# Stepwise mutation of a minibinder against UPF0342 protein D5R97_06365

The target was UPF0342 protein D5R97_06365 from Bacillota.

Target sequence: MTKAKCLLKGWNKKQKPREGNCMNVYDQAHALAKSIKESDEYKQYQEAKKKLEEEEKAKEMLMEFRKFQYDVQMEQIASESKEVDREKADKLKKMYETINMNTIIKDYLAAEYRFGKMVADVSKILGDAIGLEEFEELTGTREPHENS

Starting binder: SYRRRLLRALERMLKALVEGDWGAFFDASLDLFRVARSGEDDDDDDEQTRRIIRIARRLYDNPQGYFDGRFLALQ

The predicted pose of the binder on its target:
């Protein structure tokens, strides 16, 4: 019983240590995750995503655009040239204009943007706390932290 | 090499955005940050490596711009 007495002696008050409220990082991370899932941004994104998944042709159009977008940007980044391939940039712009004529895709892109912004904002808050500020310093852009 | 490691991390960031995998996006971002820090004064620190880091920073700061499709060219 010595072990049990020591444990109980440390917890003889009706209140627990405050770790679970202010200082318990894992409880706060779970609360954040819940808040994200309850947000309008998340719900609108999931709703728009569902509508897109139900429209096979629209989904295929968006995926083709995203694949081409990725390919173009990886080619530009791997090139030592600063210039964007003009033909591919023009095609990308034309494809973007075309897919935005589809209302289901347009609504999905808007919802994706809004949700992505929220994720980016949350990421900046966490990144500042865990030392990604060094990443900003390494880029030579010592921003005022107002650009959150 | 320093440049190759940076480029691979950036490639992973972009792939993660295309796939909607935020976990992979953050993992790749942290990896790029670590690589960039390790080579801050490296002889391979040239205009192309600075461009890769600048692009990665813009993606990290505003990944939602990539989803808008108006993010047509990276600098």
């Amino acid at each position: 019983m010595t072990k049990a007495k020591c444990l109980l002696k440390g917890w003889n008050k009706k209140q627990k240590p405050r770790e679970g409220n202010c200082m318990n990082v894992y409880d706060q991370a779970h609360a954040l995750a819940k808040s994200i899932k309850e947000s309008d941004e998340y719900k609108q994104y999931q709703e728009a995503k569902k509508k897109l998944e139900e429209e096979e042709k629209a989904k295929e159009m968006l995926m083709e655009f995203r694949k081409f977008q990725y390919d173009v940007q990886m080619e530009q980044i791997a090139s030592e040239s600063k210039e964007v391939d003009r033909e591919k940039a023009d095609k990308l712009k034309k494809m973007y204009e075309t897919i935005n004529m589809n209302t289901i895709i347009k609504d999905y892109l808007a919802a994706e943007y809004r949700f992505g912004k929220m994720v980016a904002d949350v990421s900046k808050i966490l990144g500042d706390a865990i030392g990604l500020e060094e990443f900003e310093e390494l880029t030579g852009t010592r921003e005022p932290h107002e650009n959150s | 090499s320093y440049r190759r490691r940076l480029l691979r991390a950036l490639e992973r960031m972009l792939k993660a955005l295309v796939e909607g995998d935020w976990g992979a996006f953050f993992d790749a971002s942290l990896d790029l940050f670590r690589v960039a820090r390790s080579g801050e004064d490296d002889d391979d620190d040239d205009e192309q490596t600075r461009r890769i880091i600048r692009i990665a920073r813009r993606l990290y700061d505003n990944p939602q711009g990539y989803f808008d499709g108006r993010f047509l060219a990276l600098q």

All structures and effects on binding were computed with a prediction model rather than measured.

## Step 1

Glu11Gly and Leu14Phe, in the binder's first helix, made a far poorer predicted binder. Glu11 had hydrogen-bonded to target Tyr70, and both original residues had rested against target Met74. The variant could not be placed reliably. Glycine removes a side chain and destabilizes helices, while phenylalanine may have crowded the site. The starting design remained the baseline.

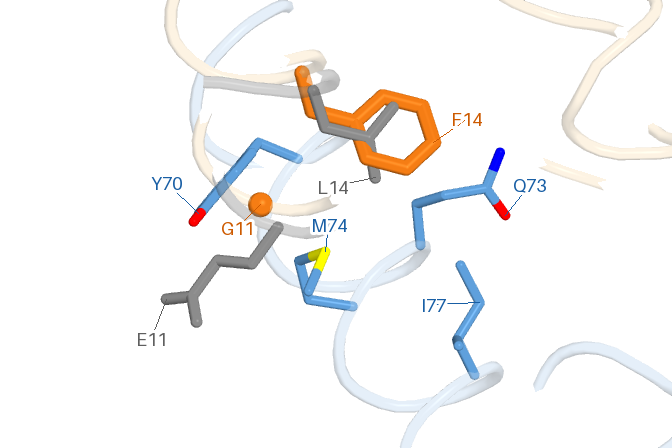
Leu14Phe and Glu11Gly near target Tyr70 and Met74, with old side chains gray, new ones orange and target residues blue. The close-ups each come from a single predicted structure, whose polar contacts are dashed; the discussion ignores those that don't recur across predictions.

## Step 2

Leu10Ile, Phe33His, Phe67Tyr and Leu72Phe lowered predicted affinity and were discarded. The binder shifted, and Tyr67 gained a hydrogen bond to target Glu112. However, Ile10 lost leucine's contact with target Ile77, and His33 left the target's Leu132 and Phe135 for Lys124, Gly127 and Asp128. The lost hydrophobic packing may have outweighed the new polar contacts.

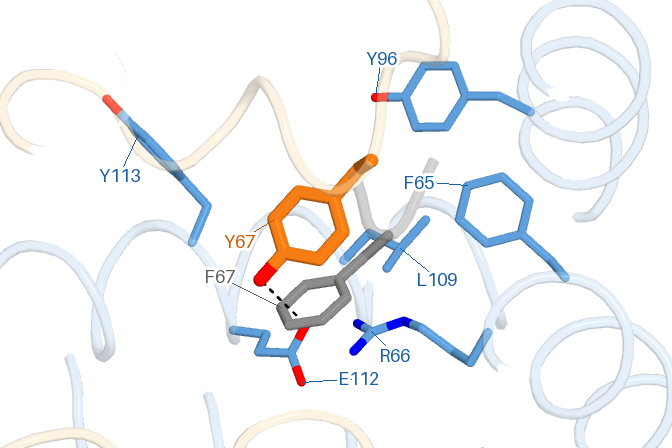
Phe67Tyr near target Arg66, Tyr96 and Glu112, with the old binder laid onto the new pose.

## Step 3

Trp22Val, Arg51Ser, Tyr66Thr and Phe67Val were predicted to be severely damaging and were dropped. No dependable binding arrangement emerged. Trp22 had covered target Phe115, Gly116 and Val119, Arg51 had bonded to the target backbone at Gln76, Ile77 and Ser79, and both helix 4 aromatics had contacted target Arg66. Shrinking them all probably removed too much interface.

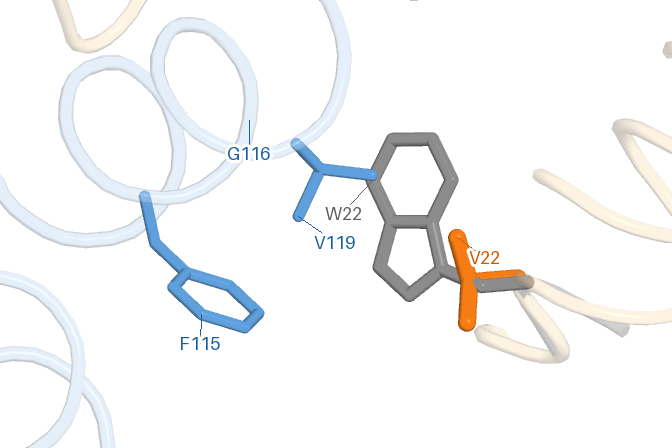
Trp22Val near target Phe115, Gly116 and Val119, with the variant laid onto the earlier pose.

## Step 4

Glu11Arg, Gln48His and Ala73Pro raised predicted affinity and formed the new baseline. Arg11 gave up the hydrogen bond to target Tyr70 but lay along that ring and Met74. In helix 3, Gln48 had only leaned on target Glu80, whereas His48 also bonded to the backbone of Ile77 and Ser79. Pro73 met target Val84 and may have stiffened the binder's tail. The individual contributions could not be separated.

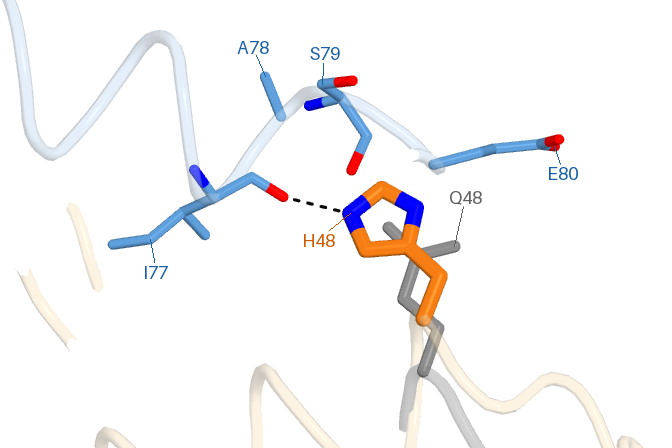
Gln48His beside target Ile77, Ala78, Ser79 and Glu80.

## Step 5

With Leu14Lys, Arg37Gln, Arg57Leu and Leu72Ile, predicted affinity fell steeply, and the baseline stood. The model found no convincing placement. Lysine put a charge where Leu14 had nestled against target Tyr70 and Met74, a plausible penalty, and leucine could not reproduce Arg57's side-chain bond to the backbone of target Thr139. Arg37 had held no consistent contact, while Leu72 had touched target Phe65.

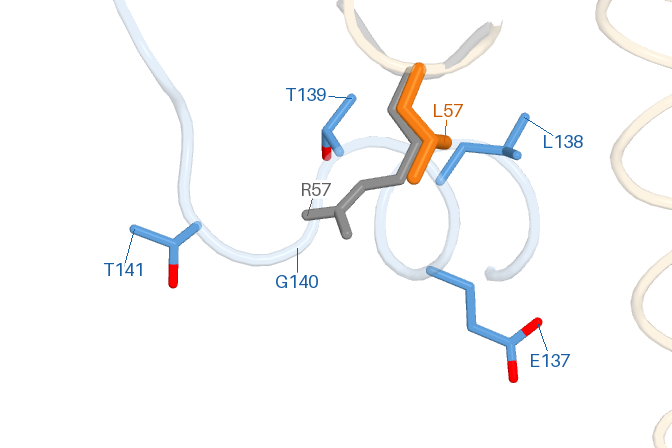
Arg57Leu near target Leu138, Thr139 and Gly140, with the variant laid onto the earlier pose.

## Step 6

The variant carrying Arg11Trp, Phe67Asn, Leu74His and Gln75Met was far inferior by the score and was set aside. In a shifted pose, Trp11 bonded to target Tyr70 and Asn67 to target Glu112. His74, however, lost leucine's hold on target Gln73, Gln76 and Ile77, and position 75 remained unengaged. The new hydrogen bonds apparently did not compensate for the rearrangement.

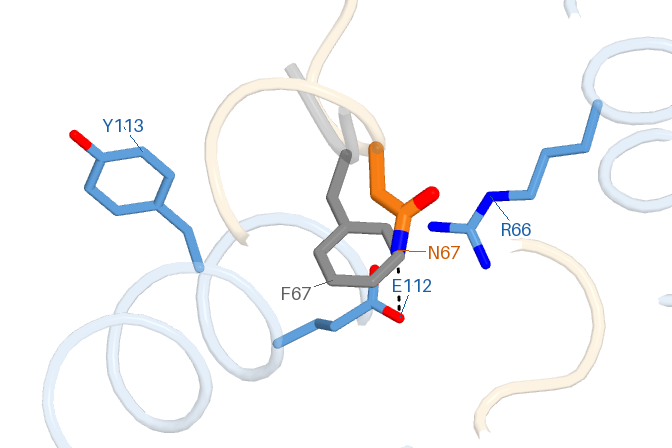
Phe67Asn near target Arg66, Glu112 and Tyr113.

## Step 7

Leu14Met, Gly20Ser, Tyr66Trp and Leu74Asp gave a better predicted binder, which became the baseline. Flexible, nonpolar Met14 kept target Tyr70 and Met74 and also reached Gln73. Trp66 added packing against target Arg66 and a hydrogen bond to Gln73, so both mutations plausibly filled out the same helix face. Asp74 gave up packing on target Gln73 and Ile77 but bonded to Gln76. Ser20, in a loop, only grazed the target.

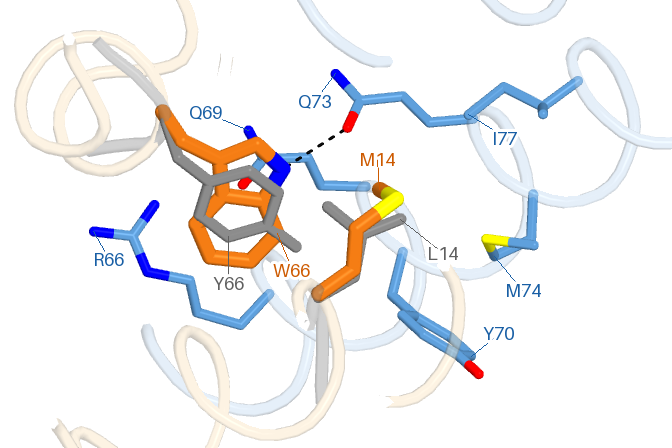
Tyr66Trp and Leu14Met near target Arg66, Gln69, Tyr70, Gln73 and Met74.

## Step 8

Arg3Lys, Arg11Glu, Asp68Glu and Gly69Thr sharply reduced predicted affinity and were rejected. Lys3 preserved the salt bridge to target Glu80, and Glu11 exchanged packing on target Tyr70 for a hydrogen bond. Glu68 lost aspartate's contacts with target Tyr96 and Tyr113, while Thr69 moved against Tyr96. Replacing the flexible loop glycine may have contributed to the accompanying shift in pose.

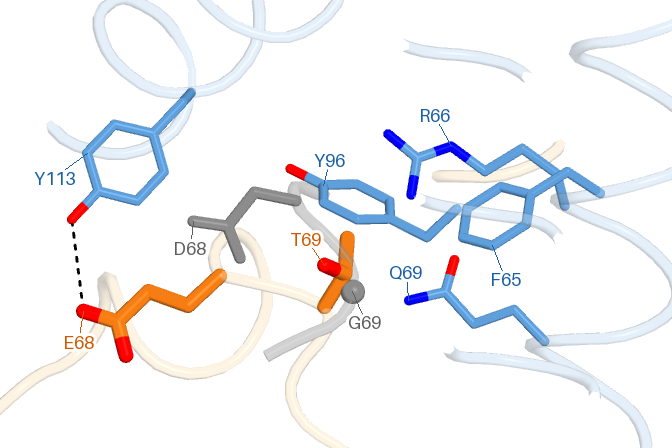
Gly69Thr and Asp68Glu near target Arg66, Tyr96 and Tyr113.

## Step 9

Glu47Arg, Arg57Leu and Gln64Leu produced a much poorer predicted binder, leaving the baseline unchanged. Leu64 retained target Tyr113 and Gly116 but lost Lys117. Positions 47 and 57 had been marginal contacts, and of their replacements only Leu57 engaged the target, at Glu136. The pose moved and His48 lost its bond to target Ser79, though these changes hardly explained so large a drop.

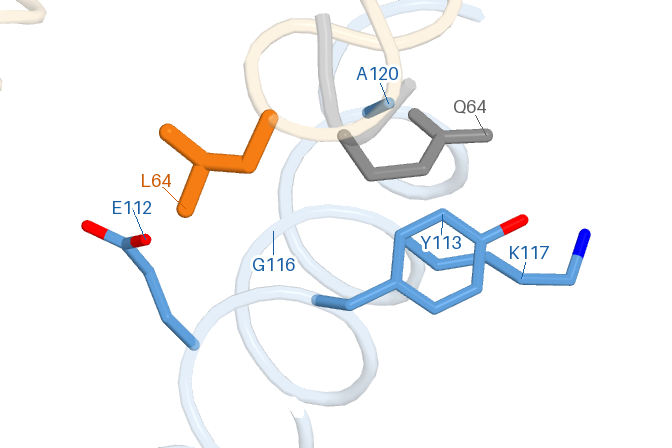
Gln64Leu near target Tyr113, Gly116 and Lys117.

## Step 10

Ser20Val, Asp61Val and Arg70Ile were predicted to be strongly damaging and were not kept. Val20, like serine, merely brushed the target. Val61 removed an apparent repulsion with target Glu136 and touched Thr139, but lost a backbone bond to Lys124. Ile70 settled against target Tyr96. These sites may suit polar residues better, although the contacts gave no clear cause.

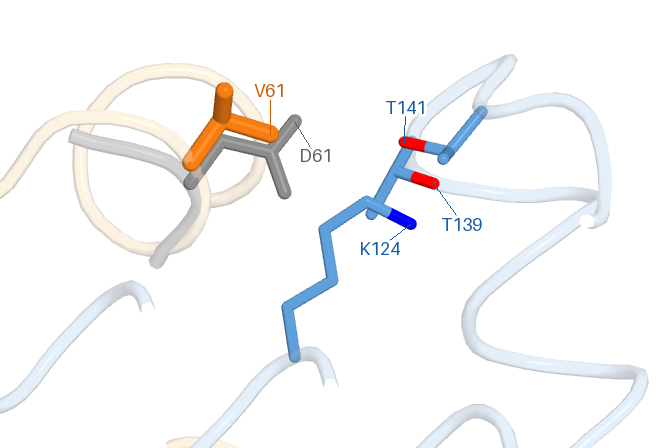
Asp61Val near target Lys124, Thr139 and Thr141.

## Step 11

The helix 4 pair Gly65Glu and Phe67Val was predicted to be advantageous and was adopted as the baseline. Glu65, like glycine, only skimmed target Tyr113, but may have steadied the helix. Val67 kept the backbone bond to target Arg66 and the contact with Glu112, and added packing against Arg66. Binder Ser20 now bonded to target Arg66 and Tyr108, perhaps given room by the smaller valine. Phe67Val had also appeared in step 3, suggesting that its companions drove that loss.

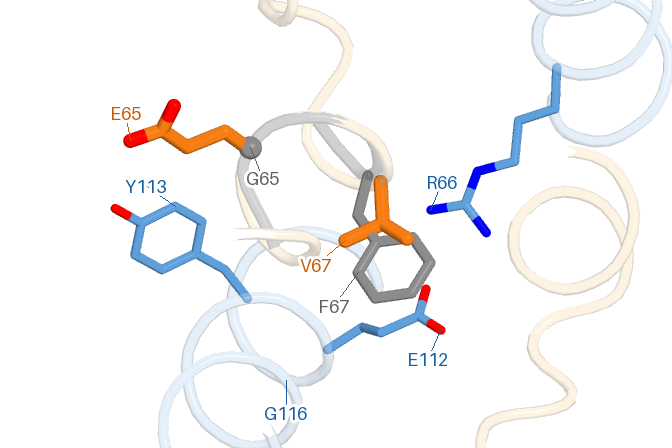
Phe67Val and Gly65Glu near target Arg66, Glu112 and Tyr113.

## Step 12

Predicted affinity dropped heavily with Leu17Gln, Arg51Gly and Arg57Lys, so the baseline was retained. No trustworthy pose was obtained. Leu17 and Arg57 had hardly reached the target, whereas Arg51 had bonded to the backbone of target Gln76, Ile77 and Ser79. Losing that anchor was the likeliest cause, consistent with step 3, although a polar Gln17 could also have disturbed the fold.

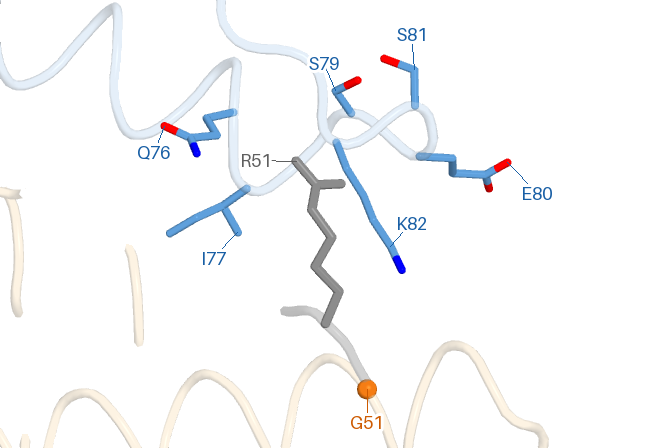
Arg51Gly near target Gln76, Ile77, Ser79 and Lys82.

## Step 13

Lys15Arg with Arg70Gln was inferior by the score and was not carried forward. Arg15 added a hydrogen bond to the existing contact with target Tyr70, and Gln70 kept the bond to target Tyr96 while packing against it. Binder Leu7 lost contact with target Ile77, but otherwise the contacts did not account for the decline.

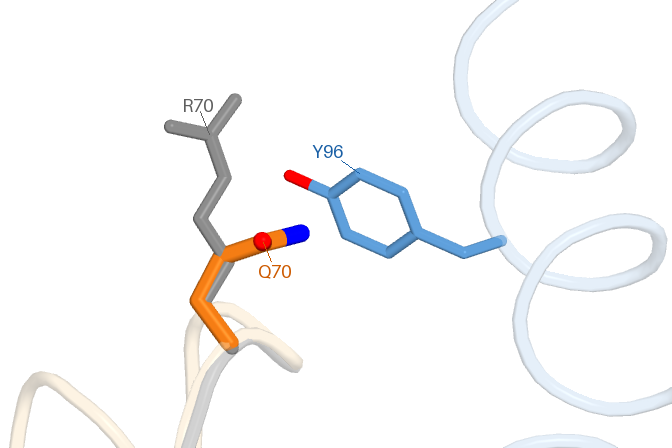
Arg70Gln beside target Tyr96.

## Step 14

Ala9Gln, Glu47Ala, Ile53Val and Asp74Ala yielded a poorer predicted binder and were abandoned. Positions 9 and 47 made no lasting contact before or after. Val53 no longer reached target Leu138, and Ala74 lost aspartate's hydrogen bond to target Gln76 and most of its contact with Lys82. Shortening these side chains probably loosened the interface.

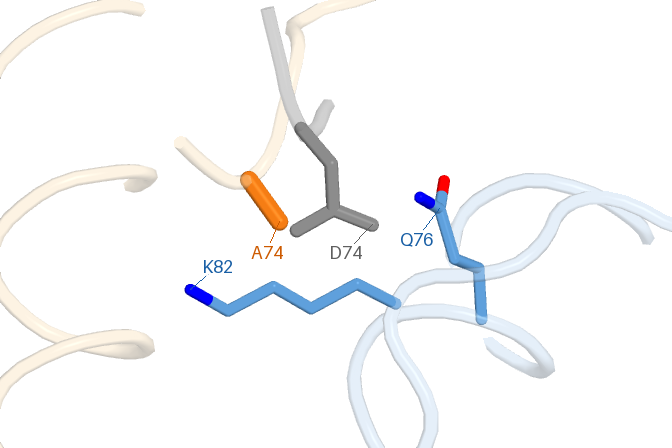
Asp74Ala near target Gln76 and Lys82.

## Step 15

Trp66Phe and Asp74Leu caused a large fall in predicted affinity, and the baseline held. Phe66 made backbone bonds but lacked tryptophan's packing on target Arg66, Gln69 and Tyr70, and its ring could not donate a hydrogen bond to Gln73. Leu74 traded target Lys82 for Ile77. Binder Ser20 also lost its bonds to target Arg66 and Tyr108, suggesting that the indole had helped organize this region.

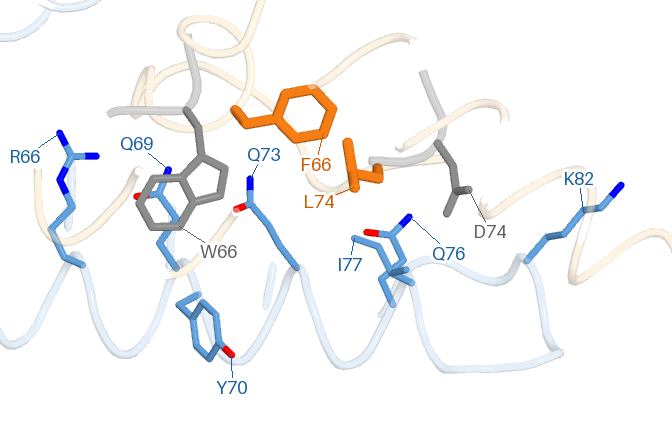
Trp66Phe and Asp74Leu near target Arg66, Tyr70, Gln73, Gln76 and Lys82.

## Step 16

Leu7Lys, Arg11Glu, Glu40His and Asp68Tyr were predicted to be damaging and were not adopted. Tyr68 gained contacts with target Tyr96 and Leu109. However, Lys7 lost target Ala78, Glu11 lost target Tyr70, and His40 lost the bond to the backbone of target Thr139. These scattered losses probably outweighed the local gain.

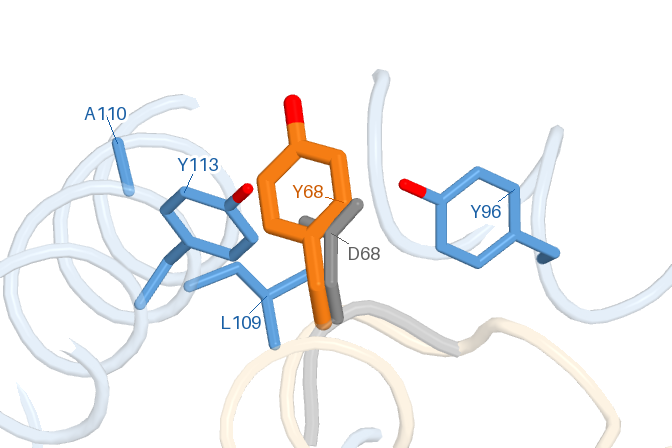
Asp68Tyr near target Tyr96, Leu109 and Tyr113.

## Final design and target preferences

The best design came from step 11 and included the mutations of steps 4 and 7. It was a far better predicted binder than the start, with a confidently modelled interface.

Final sequence: SYRRRLLRALRRMMKALVESDWGAFFDASLDLFRVARSGEDDDDDDEHTRRIIRIARRLYDNPQEWVDGRFLPDQ

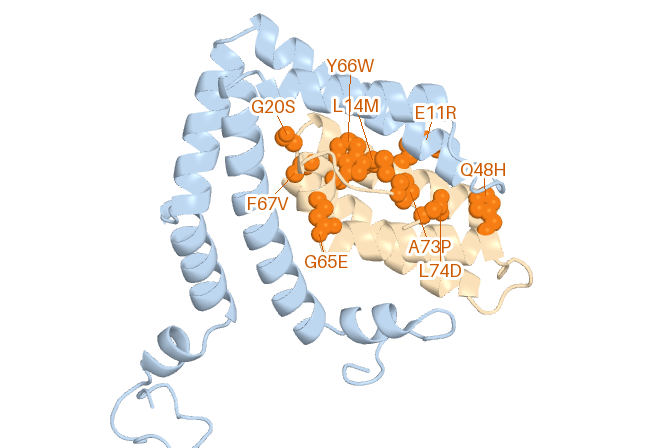
The final complex, with the target pale blue, the binder pale orange and side chains that differ from the start as orange spheres.

The predictions favored broad packing along the target helix bearing Arg66, Tyr70, Met74 and Ile77. On the binder, this meant leucines at 7 and 10, a long arginine at 11, flexible methionine at 14, tryptophan at 66 and compact valine at 67. Binder Trp22 and Phe26 covered the target's Phe115 to Ser123 stretch, while Phe33 and Ile53 met target Phe135 and Leu138.

Favored polar contacts ran from binder Arg51 and His48 to the target backbone around Ile77, from Asp74 to target Gln76, and from Ser20 to target Arg66, Tyr108 and Glu112.

The predictions argued against shortening binder Arg51 or Trp22, placing lysine or phenylalanine at 14, replacing Arg57, or trading hydrophobic packing for isolated hydrogen bonds. Because every step combined mutations, these single-position preferences remained inferences.